The target is the multifunctional methyltransferase subunit Trm112 from Pezizomycotina.

Target sequence: MKLLTLNFLTCAVKTCKSSSDSFPLHPKDAELASDDVEVNPELLVNLLPRLDWKALKTTSAEVFLPSCIYPLGFPQLPDSPPTIEQLQSDDKLLKDLHSLLMETNLMEGKLVCGVCGHEYAVREGIPNFLLPSHLV

Starting binder sequence: GRQRRIARFFWELIEEFVLIAAQTFNLDEDERKELLQYIRQSRRPLEESPSVSELVDAFNQIMHQIRDRFFRQ

Predicted complex (target, then binder):
Amino acid sequence: MKLLTLNFLTCAVKTCKSSSDSFPLHPKDAELASDDVEVNPELLVNLLPRLDWKALKTTSAEVFLPSCIYPLGFPQLPDSPPTIEQLQSDDKLLKDLHSLLMETNLMEGKLVCGVCGHEYAVREGIPNFLLPSHLV
Amino acid sequence: GRQRRIARFFWELIEEFVLIAAQTFNLDEDERKELLQYIRQSRRPLEESPSVSELVDAFNQIMHQIRDRFFRQ
Repeated sequence: MKLLTLNFLTCAVKTCKSSSDSFPLHPKDAELASDDVEVNPELLVNLLPRLDWKALKTTSAEVFLPSCIYPLGFPQLPDSPPTIEQLQSDDKLLKDLHSLLMETNLMEGKLVCGVCGHEYAVREGIPNFLLPSHLV
Repeated sequence: GRQRRIARFFWELIEEFVLIAAQTFNLDEDERKELLQYIRQSRRPLEESPSVSELVDAFNQIMHQIRDRFFRQ
């Protein structure tokens, strides 16, 4: 699954839907893979304002800090999304965000709800959101 | 061209999110048909968007509609 998808996923347990802490889900024991996607600066400039940046910062830190791998050239994303000017003037920043948002896949691990603690397994890039019907 | 590749990337994300929703809620045959029809209708606006900004807006709107229908109150 694309790491970007975590920016839209919430816990599906019905009692969690009323809590803001059901989003984002928290990746644990993550194994990542990369694929090649053509860089499109105009896409990134338009996409970044639509994302929940705080959630992206949280989930990216959770997948990279345990592995001691920092593909963005820094240990954590900044507190605010880059401006258009920063993206246009910093080719490394542009390419690092492109890699994070467009090329990074979660292949193994689990997604953990911060409210109920439910663990959604990820195997071979496919998340398992199957829940008992009384919890949905 | 370039817009079709962007539309394909977003379509794959939408399809993934829809498959997650279908799994989560154990959709019956009628609910699956409705969801599949929604997916089919959503693909056309993405492929016909005249600019990158409109593609991103369409993607964002579709993802939030799925999220709001299945995951949020």

All structures and binding outcomes here are computed predictions, not measurements.

## Round 1: Phe17Trp and Val56Leu

If the binder carried Phe17Trp and Val56Leu, would its binding to the target get stronger?

Prediction: No, it would weaken sharply. In the starting binder, Phe17 on helix 1 rests against the target's Phe8 and Leu9, while Val56 on helix 3 meets the target's Asn46 and Leu47. With both enlarged, the binder cannot be placed reliably. Crowding is plausible, but neither mutation can be blamed alone.

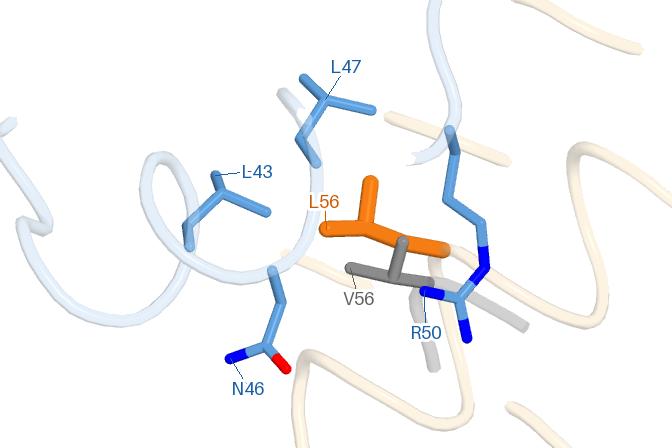
Val56Leu, overlaid on the earlier pose, with the old side chain gray, the new one orange, and target Leu43, Asn46, Leu47 and Arg50 blue. The close-ups each come from a single predicted structure, whose polar contacts are dashed; the text goes by what most predictions agree on, which may be fewer bonds.

## Round 2: Leu19Arg

Might the Leu19Arg variant be expected to bind more poorly than the starting design?

Prediction: No; it should bind better. Neither leucine nor arginine at this helix 1 position keeps a lasting contact with the target, so the contacts do not explain the gain. Leu19Arg is carried forward.

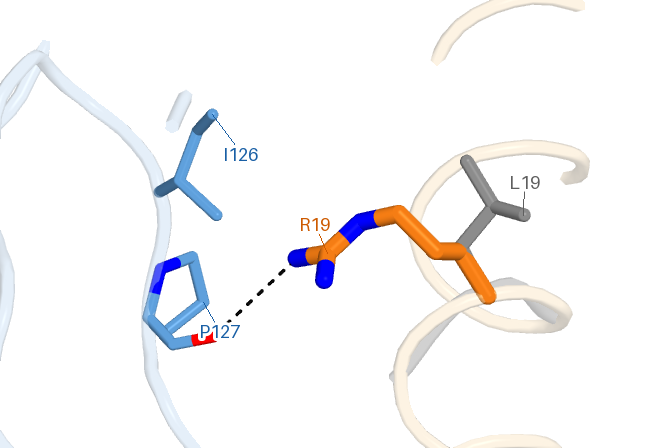
Leu19Arg, shown with target Ile126 and Pro127.

## Round 3: Gln23Leu and Met63Leu

Would adding Gln23Leu and Met63Leu hurt the binder's grip?

Prediction: Yes, it would weaken binding greatly. Gln23 on helix 1 hydrogen-bonds to the backbone of target Phe129 and lies against that residue and Leu130. Met63 on helix 3 touches target Phe8. The variant has no dependable docked position. Leucine's side chain cannot make glutamine's hydrogen bond, which may contribute, though Met63Leu could also matter.

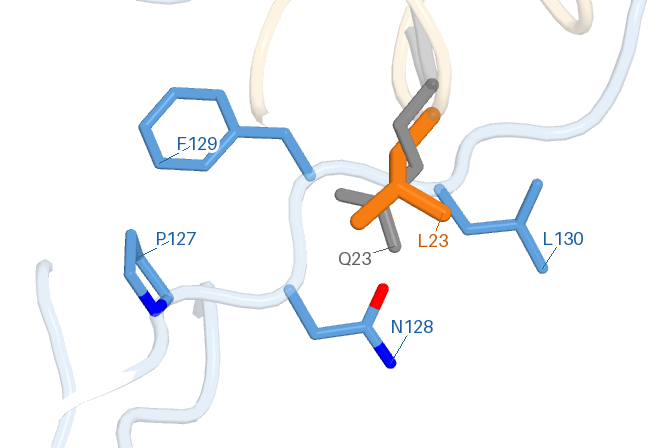
Gln23Leu, with target Pro127, Asn128, Phe129 and Leu130.

## Round 4: Thr24Gly

If the binder carried Thr24Gly, would binding get stronger?

Prediction: No, it would stay about the same. Thr24, at the end of helix 1, touches target Ala12 and hydrogen-bonds to the backbone of target Phe129. Glycine only grazes this area, and a backbone hydrogen bond from binder Phe70 to target Lys17 also disappears. These contacts seem dispensable, but the mutation is not kept.

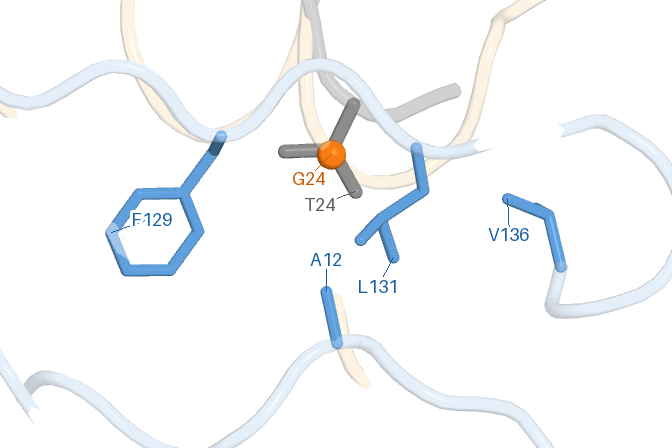
Thr24Gly, with target Ala12, Phe129, Leu131 and Val136.

## Round 5: Phe71Gln

Might the Phe71Gln variant bind the target more poorly?

Prediction: Yes, much poorer binding is expected. Phe71, late in helix 3, sits against target Ala12. With glutamine there, the binder docks differently and the new side chain merely brushes target Leu130. The nonpolar ring may help hold this end of the helix in place.

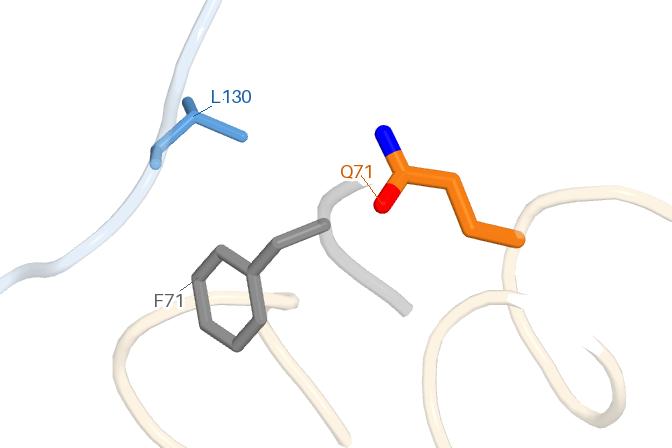
Phe71Gln and target Leu130, with the old binder overlaid on the new pose.

## Round 6: Gln23Arg

Would Gln23Arg hurt the binder's grip on the target?

Prediction: Yes, it would weaken binding substantially. Arginine hydrogen-bonds to the target backbone at Pro127 instead of Phe129, and gives up glutamine's packing. Binder Thr24 and Phe70 lose their contacts too, although binder Phe71 gains one with target Phe129. The longer side chain probably fits this loop poorly, even though it finds a partner.

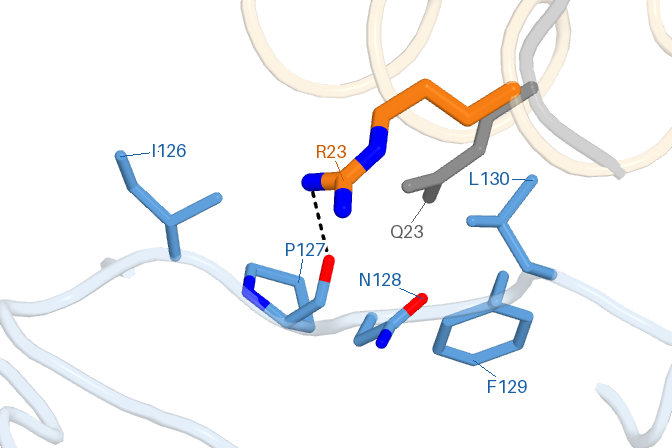
Gln23Arg, with target residues Ile126 through Leu130.

## Round 7: Asn60Val

If the binder carried Asn60Val, would it bind more strongly?

Prediction: Yes, binding would get stronger. Asn60 on helix 3 leans on target Arg50. Valine keeps that contact and also reaches target Phe8, whose aromatic ring likely suits a small nonpolar neighbor better than a polar amide. Elsewhere, binder Phe9, Asp57 and Phe71 gain packing against target Val37, Arg50 and Phe129, respectively. Asn60Val joins Leu19Arg in the best design so far.

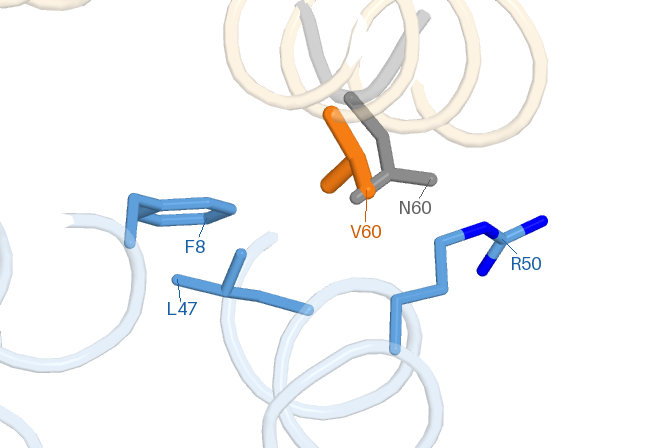
Asn60Val, with target Phe8, Leu47 and Arg50.

## Round 8: Phe17Lys and Val56Trp

Might a variant with Phe17Lys and Val56Trp be expected to bind more poorly?

Prediction: Yes, far more poorly. No reliable complex emerges. Lysine would bring a charge to the target's oily Phe8 and Leu9, while tryptophan would need much more room than valine beside the target's Asn46 and Leu47. Either or both could be responsible.

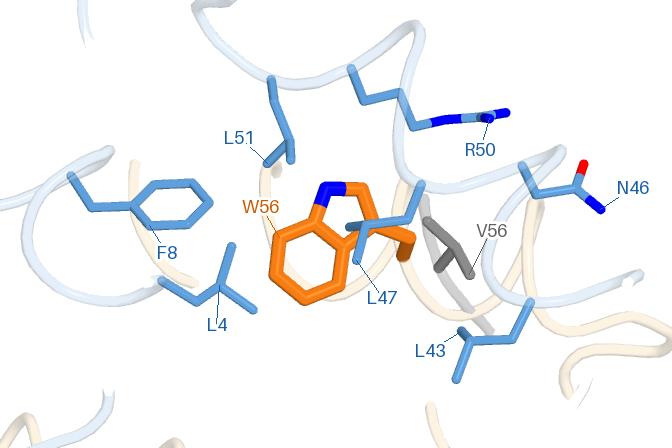
Val56Trp, overlaid on the earlier pose, with target residues including Leu43, Asn46, Leu47 and Arg50.

## Round 9: Thr24Gly and Phe25Leu

Would Thr24Gly together with Phe25Leu hurt the binder's grip?

Prediction: No, it would improve it. Glycine again trades threonine's contacts for a light touch on the target. In the binder's adjoining loop, Phe25 rests on target Val136, whereas Leu25 only skims target Ala12, and binder Asn26 takes over the Val136 contact.

Since Thr24Gly alone is neutral in an earlier design, the gain may come from Phe25Leu or from the pair letting the loop settle differently. Both mutations are carried forward.

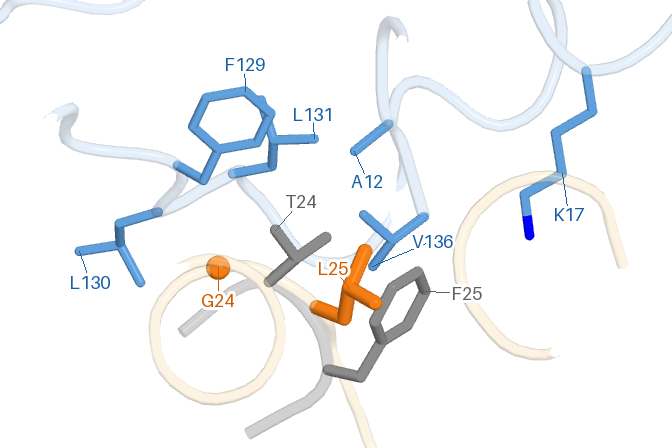
Thr24Gly and Phe25Leu, with target Ala12, Lys17, Phe129, Leu130, Leu131 and Val136.

## Round 10: Gln23Thr

If the best design so far carried Gln23Thr, would its binding get stronger?

Prediction: No, it would weaken instead. Gln23 now lies against target Asn128 and still hydrogen-bonds to the backbone of target Phe129. Threonine does neither, just grazing target Leu130, and binder Phe71 slips off target Ala12. Threonine is polar but probably too short to reach the backbone.

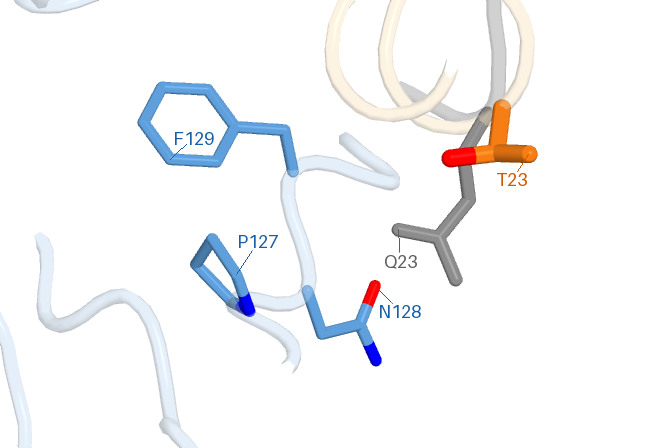
Gln23Thr, with target Pro127, Asn128 and Phe129.

## Round 11: Phe71Gln in the updated binder

Might Phe71Gln be expected to make this version bind more poorly?

Prediction: Yes, poorer binding is expected. By now the Phe71 ring nestles among target Leu9, Thr10, Ala12 and Phe129. Glutamine makes only glancing contact with target Thr10 and Lys17, and binder Glu16 loses its hydrogen bond to target Thr5. The penalty is smaller than in round 5, but again suggests that this largely nonpolar patch prefers a hydrophobic partner.

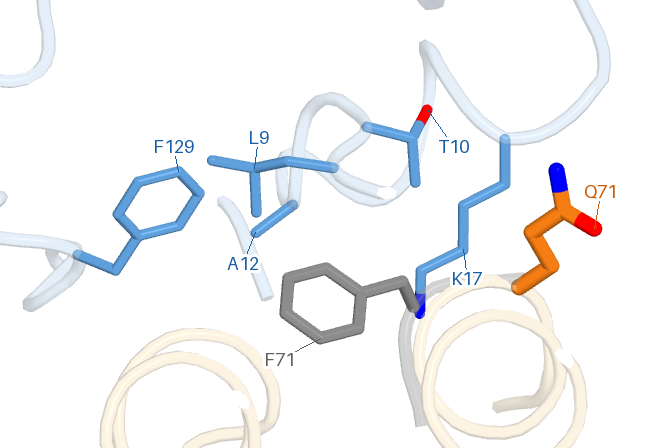
Phe71Gln, with target Leu9, Thr10, Ala12, Lys17 and Phe129.

## Round 12: Glu16Trp and Val56Pro

Would Glu16Trp and Val56Pro loosen the binder's hold on the target?

Prediction: Yes, severely. On helix 1, tryptophan keeps Glu16's contact with target Met1 and adds packing against target Thr5 and Pro127, but loses the Thr5 hydrogen bond. Pro56 retains valine's partners, yet nearby binder Ser53 loses its hydrogen bonds to target Asn46 and Arg50. Binder Gln23 also lets go of the target backbone. Proline lacks the backbone NH that helices rely on and may distort helix 3, though the two mutations' effects cannot be separated.

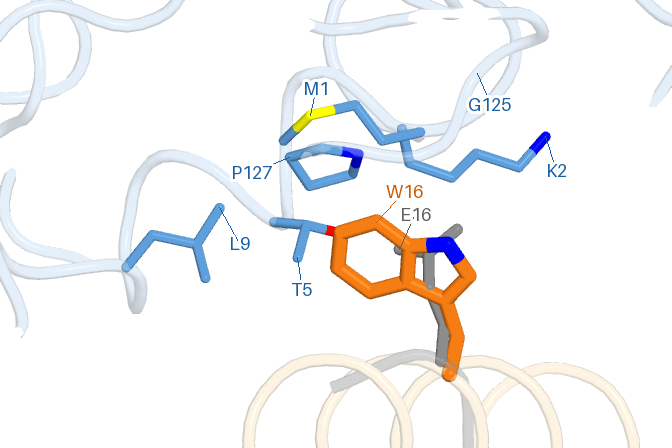
Glu16Trp, with target residues including Met1, Thr5 and Pro127.

## Round 13: Ile20Ala

If the binder carried Ile20Ala, would it hold the target more tightly?

Prediction: No, binding would weaken. Alanine on helix 1 still touches target Pro127 and Phe129, and binder residues 24 to 26 gain contacts nearby. However, binder Glu16 loses target Met1 and Thr5, and binder Phe17 loses target Phe8. Isoleucine's bulk may set the helix at an angle that keeps those neighbors engaged.

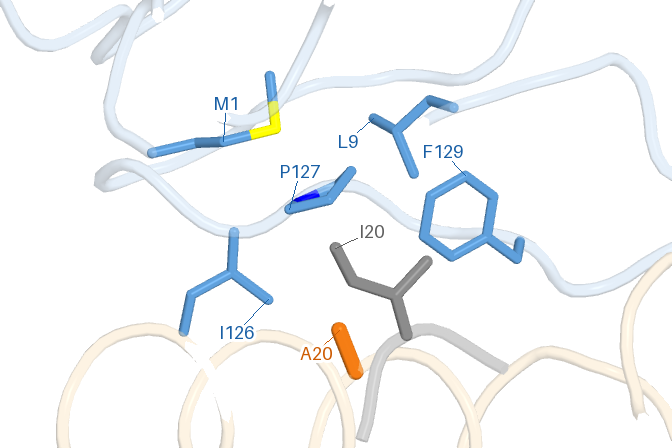
Ile20Ala, with target Met1, Leu9, Ile126, Pro127 and Phe129.

## Round 14: Phe9His and Arg72Tyr

Might the variant with Phe9His and Arg72Tyr bind more poorly?

Prediction: Yes, a large drop is expected. Binder Phe9 on helix 1 presses against target Lys2 and Met102, while the more polar histidine finds no stable partner. On helix 3, Tyr72 replaces arginine's faint contacts with a hydrogen bond to target Thr10 and packing against target Lys17. Binder Glu16 also loses its contacts. Losing Phe9 is a plausible cause, but neither mutation is tested alone.

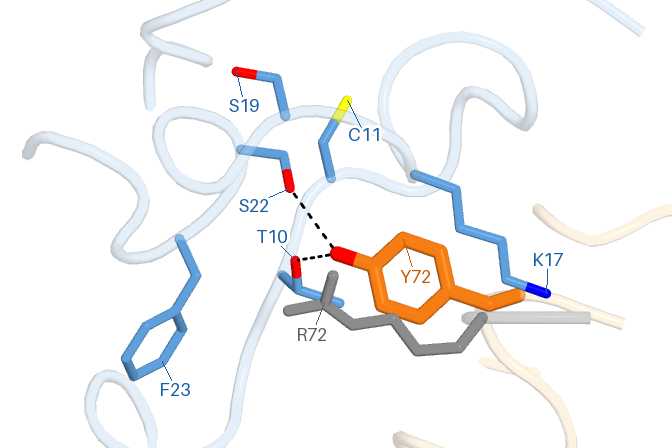
Arg72Tyr, with target Thr10, Cys11, Lys17, Ser19, Ser22 and Phe23.

## Round 15: Arg5Val

Would Arg5Val hurt the binder's grip?

Prediction: Yes, it would weaken binding. Arg5, early in helix 1, forms a salt bridge with target Glu38. Short, uncharged valine makes no lasting contact, so the missing charge pair is the simplest explanation.

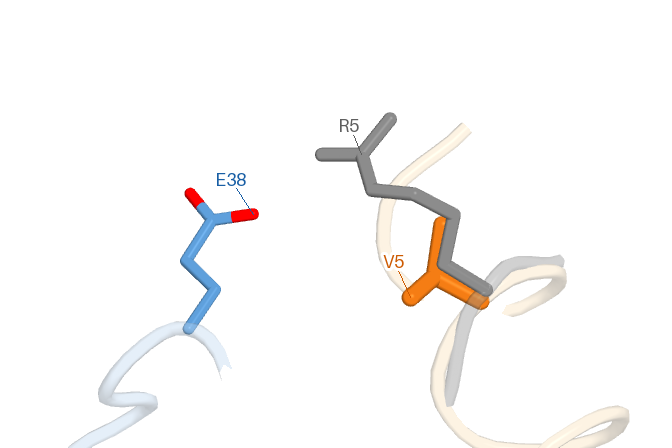
Arg5Val, with target Glu38.

## Round 16: Ile6His and Phe71Asp

If the binder carried Ile6His and Phe71Asp, would binding get stronger?

Prediction: No, it would become far weaker. On helix 1, His6 keeps isoleucine's contact with target Leu43 and adds packing and a hydrogen bond with target Asn40. Asp71 abandons the patch that phenylalanine covers and scarcely reaches target Lys17. Given both Phe71Gln results, losing the ring probably contributes, while the effect of Ile6His remains unknown.

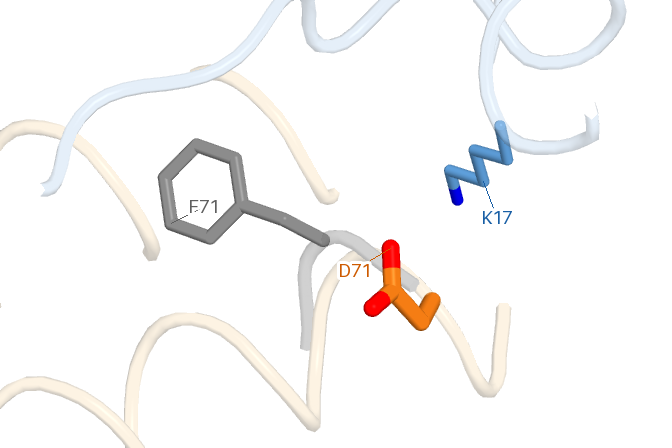
Phe71Asp and target Lys17, with the old binder overlaid on the new pose.

## Round 17: Leu13Tyr

Might the Leu13Tyr variant be expected to bind more poorly?

Prediction: Yes, binding should be poorer. Leu13 on helix 1 touches target Lys2. Tyrosine keeps that contact, reaches target Leu4, and hydrogen-bonds to the side chain and backbone of target Thr5. Meanwhile, binder Glu16 loses target Met1 and Thr5, and binder Phe17 loses target Phe8. The larger side chain appears to gain its contacts at its neighbors' expense.

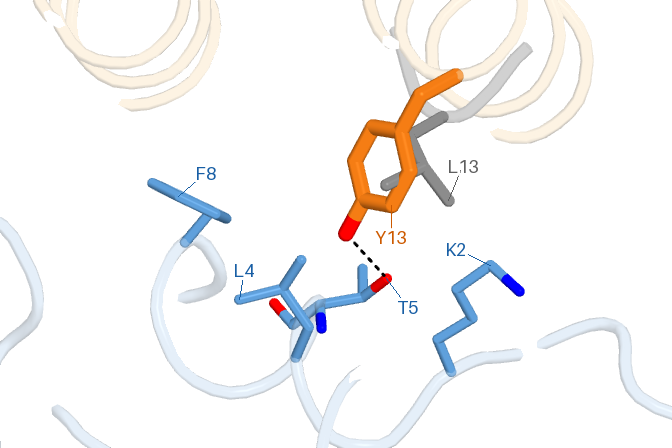
Leu13Tyr, with target Lys2, Leu4, Thr5 and Phe8.

## What this target wants from a binder

The best design overall comes from round 9 and carries Leu19Arg, Thr24Gly, Phe25Leu and Asn60Val. It is predicted to bind far better than the starting design, with a confidently modelled interface.

Final binder sequence: GRQRRIARFFWELIEEFVRIAAQGLNLDEDERKELLQYIRQSRRPLEESPSVSELVDAFVQIMHQIRDRFFRQ

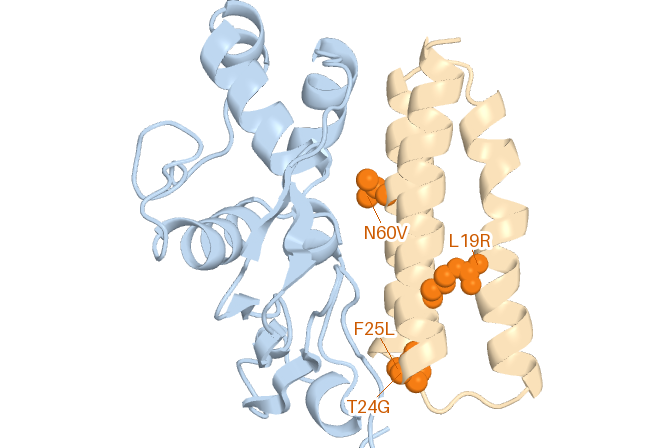
The final complex, with the target pale blue, the binder pale orange, and side chains that differ from the start as orange spheres.

The predictions favor a hydrophobic center built from binder helices 1 and 3. Binder Phe17, Phe59, Val60 and Met63 gather around target Phe8, and valine does better than asparagine at position 60. Binder position 71 favors phenylalanine over a polar residue against target Leu9, Ala12 and Phe129. Position 20 favors isoleucine's bulk over alanine, while position 13 favors leucine over the larger tyrosine.

Around that center, they favor polar side chains with suitable reach: binder Arg5 for target Glu38, and binder Gln23 for the backbone of target Phe129. The hydrogen bond from binder Glu16 to target Thr5 also looks worth keeping, since several variants with weaker predicted binding lose it. Binder Arg19 and the Gly24 and Leu25 pair are favored despite little direct contact.

The predictions argue against changing the binder's Gln23, removing its Arg5 charge, or making position 71 polar. Replacing binder Phe9, Phe17 or Val56 also looks risky, though that evidence comes only from paired mutations. Finally, they caution against adding a new contact when it displaces those that neighboring residues already make.